User: The target is a DUF3509 domain-containing protein from Pseudomonadaceae: MTLTPDDIARLFELYLPDHACGVTRQEDGAFTLQFTHRSRHDVLTVPGLAASQLASAGLIKRLSLGLAEEFAAAARSHLAFRLA

The starting binder is a nanobody, numbered sequentially like the target: QWQLVESGGGLVQAGGSLRLSCTASGFIPILDIMGWYRQTAGNEREWVAFIHLTGTEFYADSVKGRFTISRDNAKNTVYLQMNSLKPEDTAVYYCAAEEYDDPDDLHWGQGTPVTVSS

This is the structural model for those sequences.
């Protein structure tokens, strides 16, 4: 399956509907994901994802579900996405 | 358990249309992704299109504008409307689905052959 960066972003947004997703390629060929909460505007950045980690809808779904847990935890602690 | 059953393949002239159907049967889990792949002899299976449970559609660049995917969630059925067919669309078309709780385990149908003659 050959997913474009736009396809990848749209899949993340299916499972994380409260966030906009940006997908950019790093100089080393890995991908950086940037999630912006649609109403709060806080940002989470996930760098260093290999292309193989984003190669299928199933892999993207699994990662999205894990991120949903992290986003929920961050909201309970009132922390902005200062997460590096 | 459960299985995918395809239908609608056949022989058609270039410029023509076909509609493929695929129905899940048995003890069907929640299928959040249903879609189509195709395979020509000597090549790996090529992704064609898939549709999420919410109705969001995804297409390979080679079929955008010519193929339309849809699903009927009540019938656990996915459809592929193939228009403006070309000889290079000739392949065995495979239905595929992902379970909501098992994202790395694609279930496959047996395949339905499509031949587009010039």
């Amino acid at each position: 399956m050959t997913l474009t960066p736009d396809d990848i972003a749209r899949l993340f947004e299916l499972y994380l509907p409260d966030h906009a997703c940006g997908v950019t390629r790093q100089e080393d060929g890995a991908f950086t994901l940037q999630f912006t909460h649609r109403s709060r505007h806080d940002v989470l950045t996930v760098p260093g994802l290999a292309a193989s980690q984003l190669a299928s809808a199933g892999l993207i779904k699994r990662l999205s579900l894990g991120l949903a847990e992290e986003f929920a935890a961050a909201a309970r602690s009132h922390l902005a996405f200062r997460l590096a | 358990q459960w299985q995918l059953v395809e239908s609608g393949g056949g022989l058609v002239q270039a410029g023509g249309s076909l509609r493929l159907s695929c129905t899940a049967s048995g003890f069907i889990p929640i299928l959040d992704i249903m879609g189509w792949y195709r395979q020509t002899a000597g090549n790996e299976r090529e992704w064609v299109a898939f549709i999420h449970l919410t109705g969001t559609e995804f297409y390979a660049d080679s079929v955008k504008g010519r193929f339309t995917i849809s699903r009927d969630n009540a019938k656990n059925t996915v459809y592929l409307q193939m228009n403006s067919l070309k000889p290079e669309d000739t392949a065995v078309y495979y239905c595929a689905a992902e379970e909501y709780d098992d994202p790395d385990d694609l279930h496959w149908g047996q395949g339905t052959p499509v031949t587009v003659s010039s």

Expert: Every structure and binding outcome here is predicted rather than measured.

User: Binder L53 has no steady target contact, and E98 grazes target G58. Is the L53R, E98T mutant better, worse, or the same for binding?

Expert: Far worse, by prediction, so the start remains the parent sequence. No reliable pose emerges to show which change is responsible.

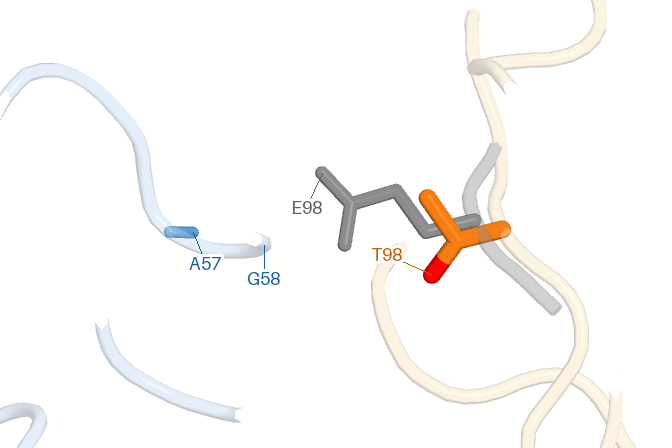
E98T overlaid on the parent pose near target A57 and G58, with the old side chain gray, the new orange and target residues blue. Each close-up shows one of several predicted models, with close polar atoms joined by dashes; the text follows the consensus of the predictions, so the two can differ.

User: Binder T56 rests against target L14, while I33, E98 and E99 graze target Y15, G58 and K61, respectively. What verdict would you give I33M, T56V, E98Y and E99A?

Expert: Neutral; predicted binding is about flat, and the parent sequence stays. M33 brushes target L11, Y15 and A57, V56 keeps L14, Y98 settles against G58, and A99 loses contact. Small gains and losses may cancel.

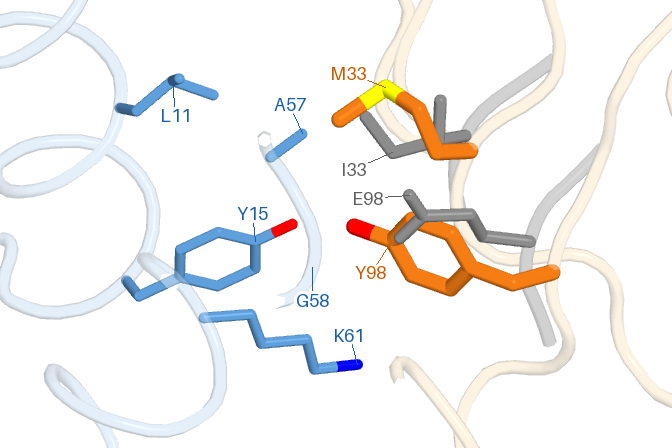
E98Y and I33M near target L11, Y15, A57, G58 and K61.

User: Binder Y100 makes a backbone hydrogen bond to target K61, and L53 has no lasting contact. With L53I and Y100D, would the complex be more or less stable?

Expert: More stable, as modelled, and this becomes the parent sequence. D100 keeps the bond and adds a salt bridge to target K61, while binder I33 now meets target A57. I53 stays out of contact, so the charge pair is the likelier cause, though it isn't isolated.

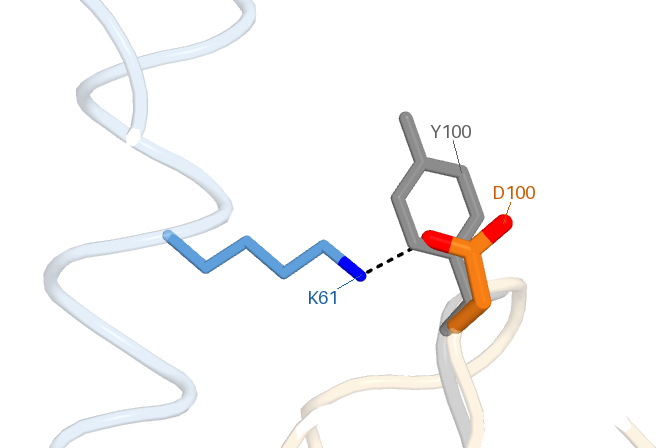
Y100D beside target K61.

User: Binder T56 and P103 lie against target L14 and G58, respectively. E57's backbone bonds to target R10, and E98 bonds to target G58's backbone. If we make T56Q, E57Q, E98N and P103Q, do we lose affinity?

Expert: Yes, predicted affinity falls, so these are dropped. Q56 keeps target L14 and hydrogen-bonds to R10, and Q57 keeps its backbone bond. However, N98 only grazes target G58, Q103 disengages, and binder F58 loses target L14, probably outweighing the new bond.

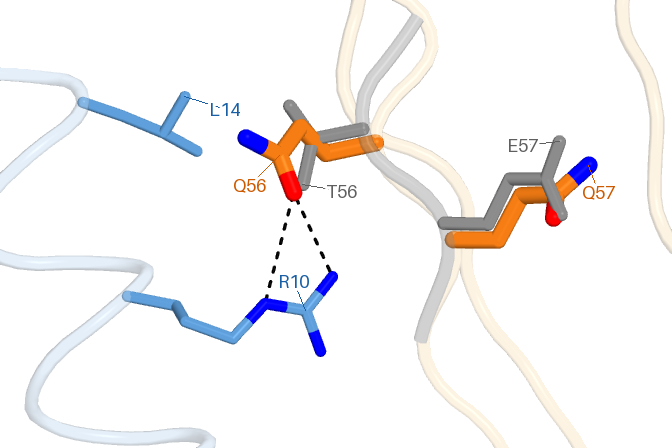
T56Q and E57Q near target R10 and L14.

User: Binder I33 touches target A57; F50 touches target L3, L11 and A57; T56 meets target L14; and F58 spans target D7, R10, L11 and L14. Identify the impact of I33L, F50I, T56E and F58Y.

Expert: Computed binding strength decreases sharply, and the parent sequence stands. There is no dependable pose. Reshaping hydrophobic contacts while adding polar groups near the target's leucines may spoil the fit.

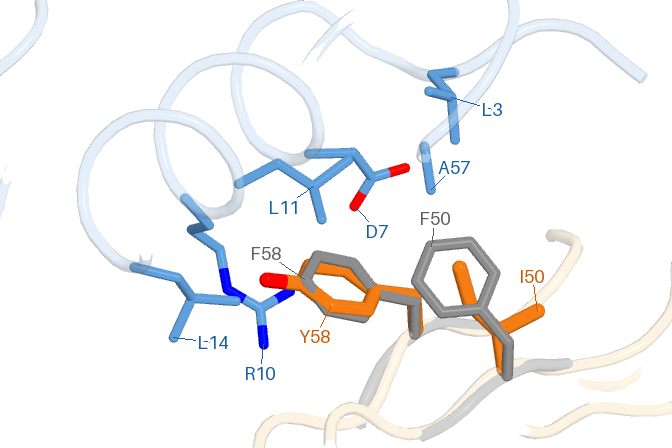
F58Y and F50I overlaid on the parent pose near target L3, D7, R10, L11, L14 and A57.

User: Binder T56 contacts target L14, and D104 forms a salt bridge with target R62. Is the T56V, D104G mutant better, worse, or the same?

Expert: Better, by prediction, and both changes carry forward. V56 stays against target L14, while G104 gives up the bridge and skims target G58. Valine replaces threonine's hydroxyl with a methyl, which plausibly suits leucine, but either change could be responsible.

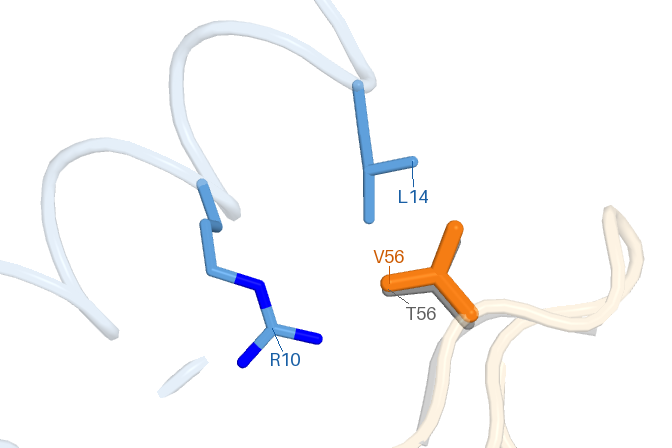
T56V near target R10 and L14.

User: In CDR1, D32 hydrogen-bonds to target Y15 and forms a salt bridge with target K61, while I33 meets target A57. What is your verdict on D32E and I33L?

Expert: Unfavourable; predicted binding goes far down, and neither is kept. E32 retains both interactions and also presses against target Y15 and K61, and L33 still meets A57. The contacts don't explain the loss.

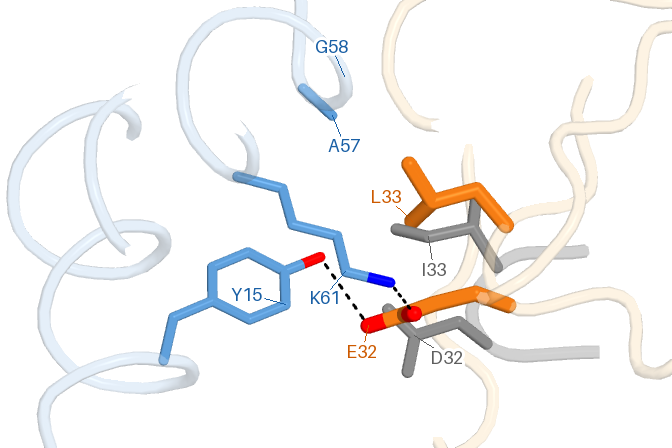
D32E and I33L near target Y15, A57, G58 and K61.

User: In CDR2, F50 sits against target M1, L11 and A57, and T54 grazes target L14. Would F50V and T54S make the complex more or less stable?

Expert: Much less stable in the prediction, so the parent sequence stays. S54 still grazes target L14, but V50 makes no steady contact. Valine is probably too short to reach the hydrophobic patch that the ring covers.

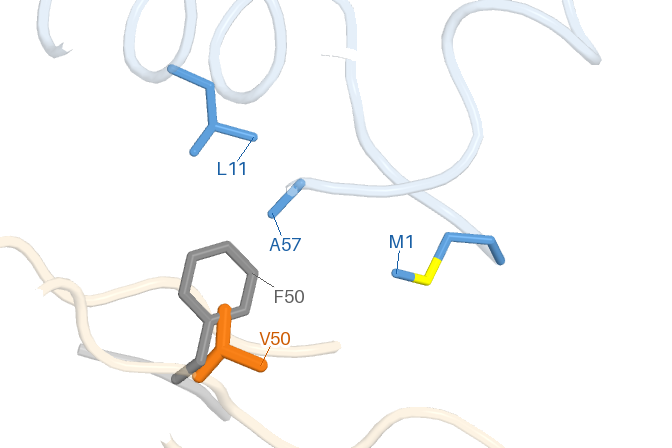
F50V near target M1, L11 and A57.

User: Binder H52 leans on target L14 and Y15, and D105 has no regular partner on the target. If we make H52S and D105T, do we lose affinity?

Expert: No, we gain predicted affinity, making this the parent sequence. S52 keeps only target L14, and T105 remains out of contact, so the contacts offer no clear reason.

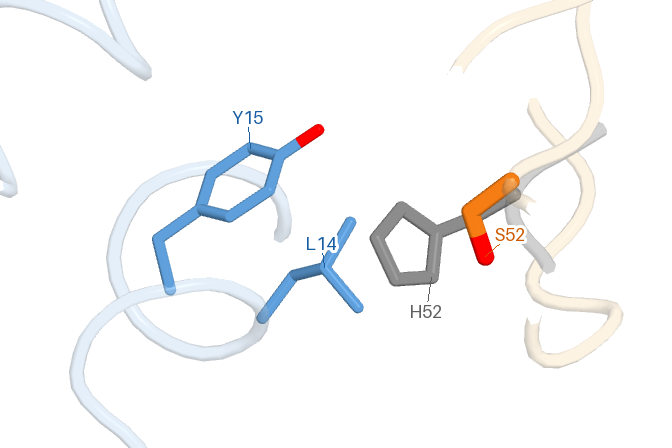
H52S beside target L14 and Y15.

User: Binder S52 touches target L14, and E98 skims target G58. Identify the impact of S52H and E98Y on binding strength.

Expert: It decreases greatly, as computed, and the mutant is set aside. H52 keeps target L14, while Y98 lies against target A57 and G58 and bonds to G58's backbone. Binder D32 gains packing against target K61, but I33 loses target A57 and P103 loses a backbone bond to target R62. The tyrosine may displace its neighbours.

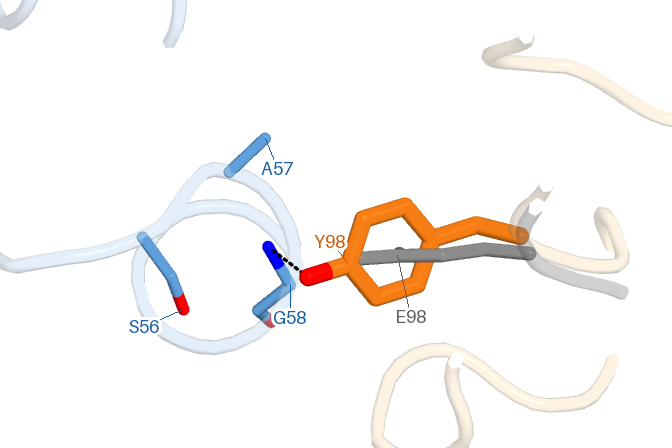
E98Y near target S56, A57 and G58.

User: Binder I33 meets target A57, S52 meets target L14, E98 grazes target G58, and G104 grazes target G58 and R62. Is the I33M, S52H, E98Y, G104D mutant better, worse, or the same?

Expert: Better, by prediction, and it becomes the parent sequence. M33 brushes target L11, L14, Y15 and A57, H52 covers L14 and Y15, Y98 rests on G58, and D104 regains the R62 salt bridge. Binder F50 trades target L3 and L11 for M1, and F58 regains target L14. Only I33M and G104D separate this from the previous mutant, so flexible methionine may accommodate the tyrosine, the bridge may compensate, or both.

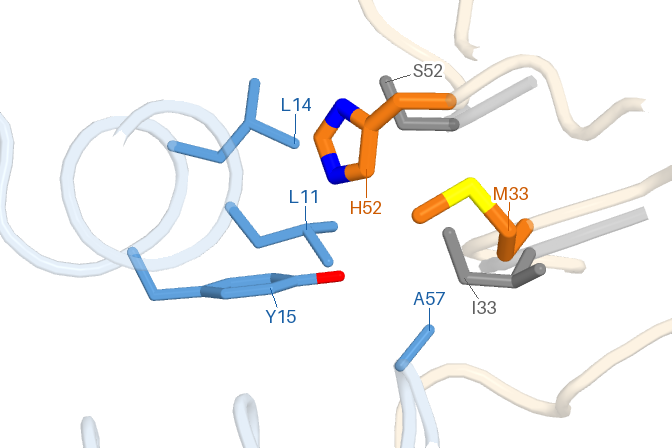
I33M and S52H near target L11, L14, Y15 and A57.

User: Binder D32 bonds to target Y15 and pairs with target K61, while D104 pairs with target R62. What verdict would you give D32W and D104A?

Expert: Unfavourable; expected binding drops steeply, and the parent sequence stays. The mutant cannot be placed reliably. Removing two acids facing basic residues probably hurts, and tryptophan may also crowd the site.

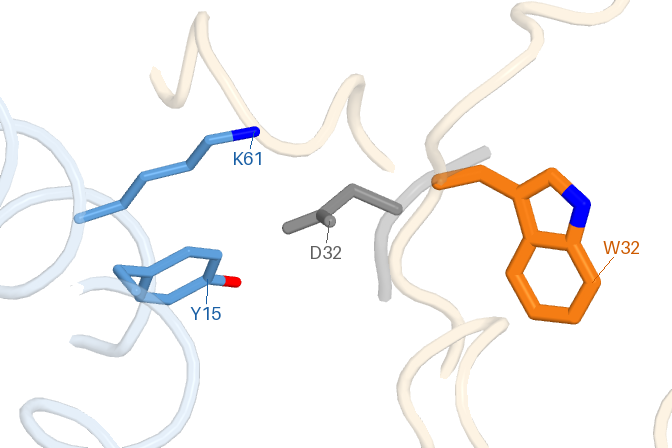
D32W overlaid on the parent pose beside target Y15 and K61.

User: Binder V56 contacts target L14, and P103 rests on target G58 and K61. With V56A and P103R, would the complex be more or less stable?

Expert: Far less stable, as modelled, so neither carries forward. A56 still reaches target L14, but R103 disengages, and the backbone bond to target K61 passes from binder D100 to D101. Losing proline may reshape CDR3, and the target's basic residues may repel arginine.

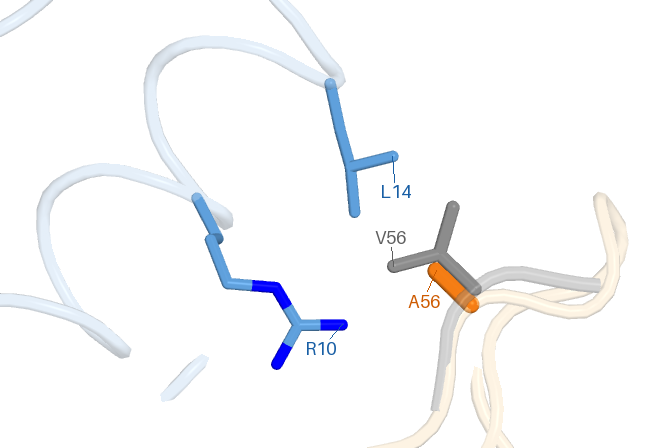
V56A near target R10 and L14.

User: Binder Y98 lies against target G58, and D104 pairs with target R62. If we make Y98T and D104A, do we lose affinity?

Expert: Yes, predicted affinity falls sharply, and the parent sequence stands. No trustworthy pose remains, perhaps because CDR3 loses a broad ring and a charge pair together.

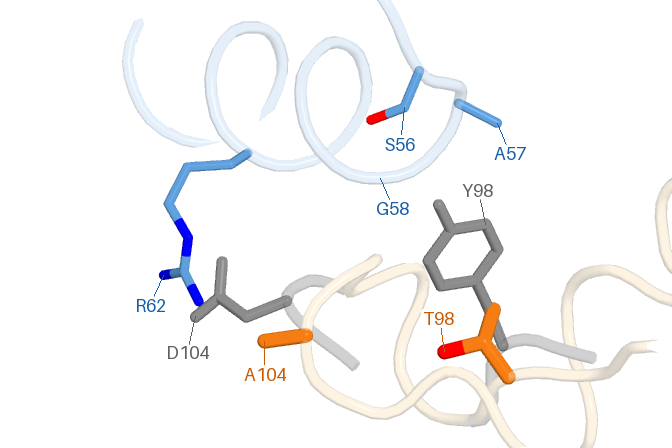
Y98T and D104A overlaid on the parent pose near target S56, A57, G58 and R62.

User: Binder H52 covers target L14 and Y15; F58 spans target D7, R10, L11 and L14; Y59 grazes target D7; and D100 pairs with target K61. Identify the impact of H52F, F58Y, Y59A and D100Y.

Expert: Computed binding strength decreases greatly, and none is kept. The pose is uncertain. Losing D100's charge and adding a hydroxyl to F58's closely surrounded ring are plausible causes, but can't be separated from the other changes.

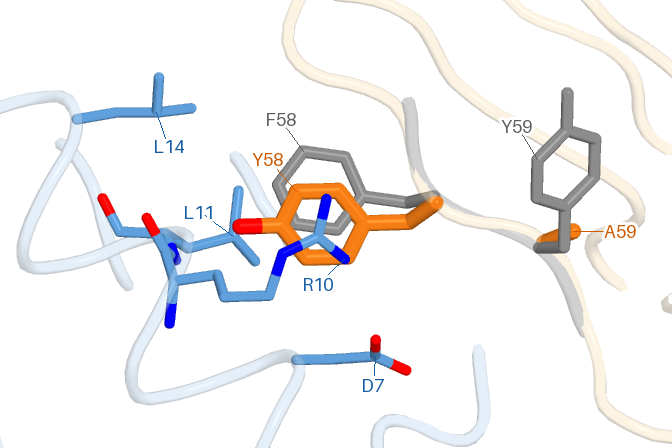
F58Y and Y59A overlaid on the parent pose near target D7, R10, L11 and L14.

User: Binder F50 touches target M1 and A57, and F58 lies across target D7, R10, L11 and L14. Is the F50M, F58L mutant better, worse, or the same?

Expert: Far worse, by prediction, leaving the parent sequence in place. No convincing complex forms. Both replacements are hydrophobic, which suggests that ring size or shape matters at one or both positions.

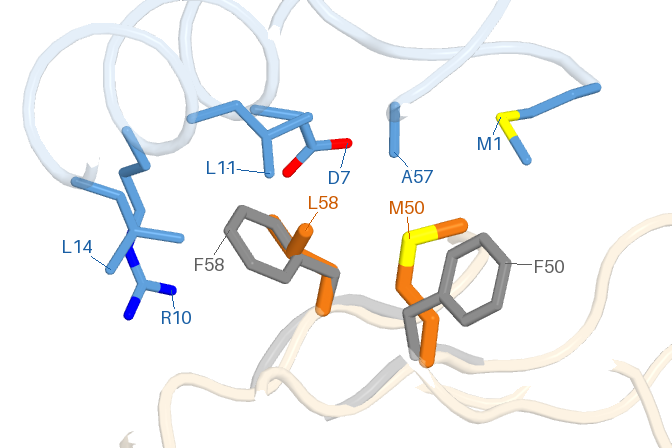
F58L and F50M near target M1, D7, R10, L11, L14 and A57.

User: Binder H52 meets target L14 and Y15, E57's backbone bonds to target R10, Y59 skims target D7, and Y98 covers target G58. What is your verdict on H52W, E57Y, Y59H and Y98Q?

Expert: Unfavourable; predicted binding goes far down, and the mutant is dropped. Without a reliable pose, I can only suggest that tryptophan is too bulky or that glutamine cannot replace Y98's ring.

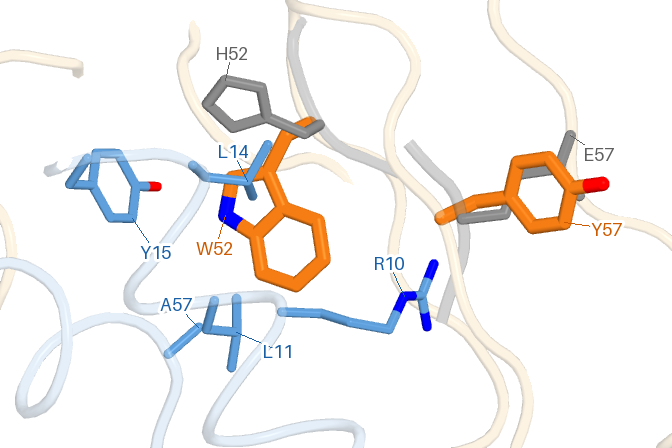
H52W and E57Y overlaid on the parent pose near target R10, L11, L14, Y15 and A57.

User: Which design is best overall?

Expert: The current parent sequence, carrying I33M, L53I, T56V, E98Y, Y100D and D105T. It has a confidently modelled interface and is predicted to bind far better than the start: QWQLVESGGGLVQAGGSLRLSCTASGFIPILDMMGWYRQTAGNEREWVAFIHITGVEFYADSVKGRFTISRDNAKNTVYLQMNSLKPEDTAVYYCAAYEDDDPDTLHWGQGTPVTVSS

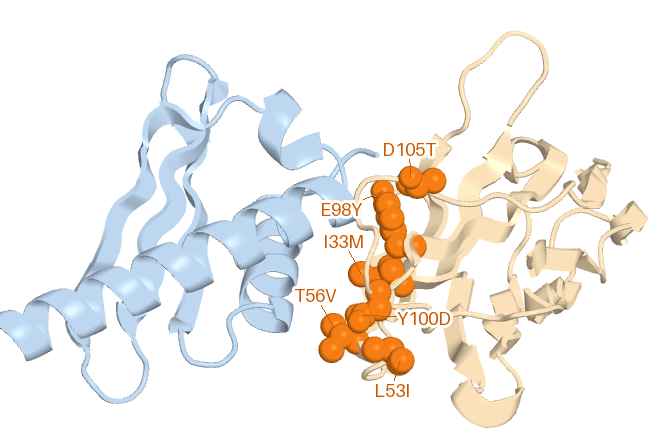
The final complex, with the target pale blue, the binder pale orange and side chains that differ from the start as orange spheres.

User: What does this target want from a binder?

Expert: The predictions favour hydrophobic packing over the target's N-terminal region. Binder W47 covers target M1 and L3, F50 meets target M1 and A57, and F58 spans the target helix from D7 to L14. Binder H52 and V56 also meet target L14, although serine can serve at 52.

They also favour acids facing the target's basic helix, with binder D32 and D100 at target K61 and D104 at target R62, while binder Y98 and P103 cover target G58. Context matters: Y98 appears in an improved design only alongside M33 and D104, whereas designs with E98 tolerate glycine at 104.

The predictions argue against replacing the binder's F50 or F58, enlarging D32, or swapping P103 for a long polar side chain, though each warning comes from mutants with more than one change.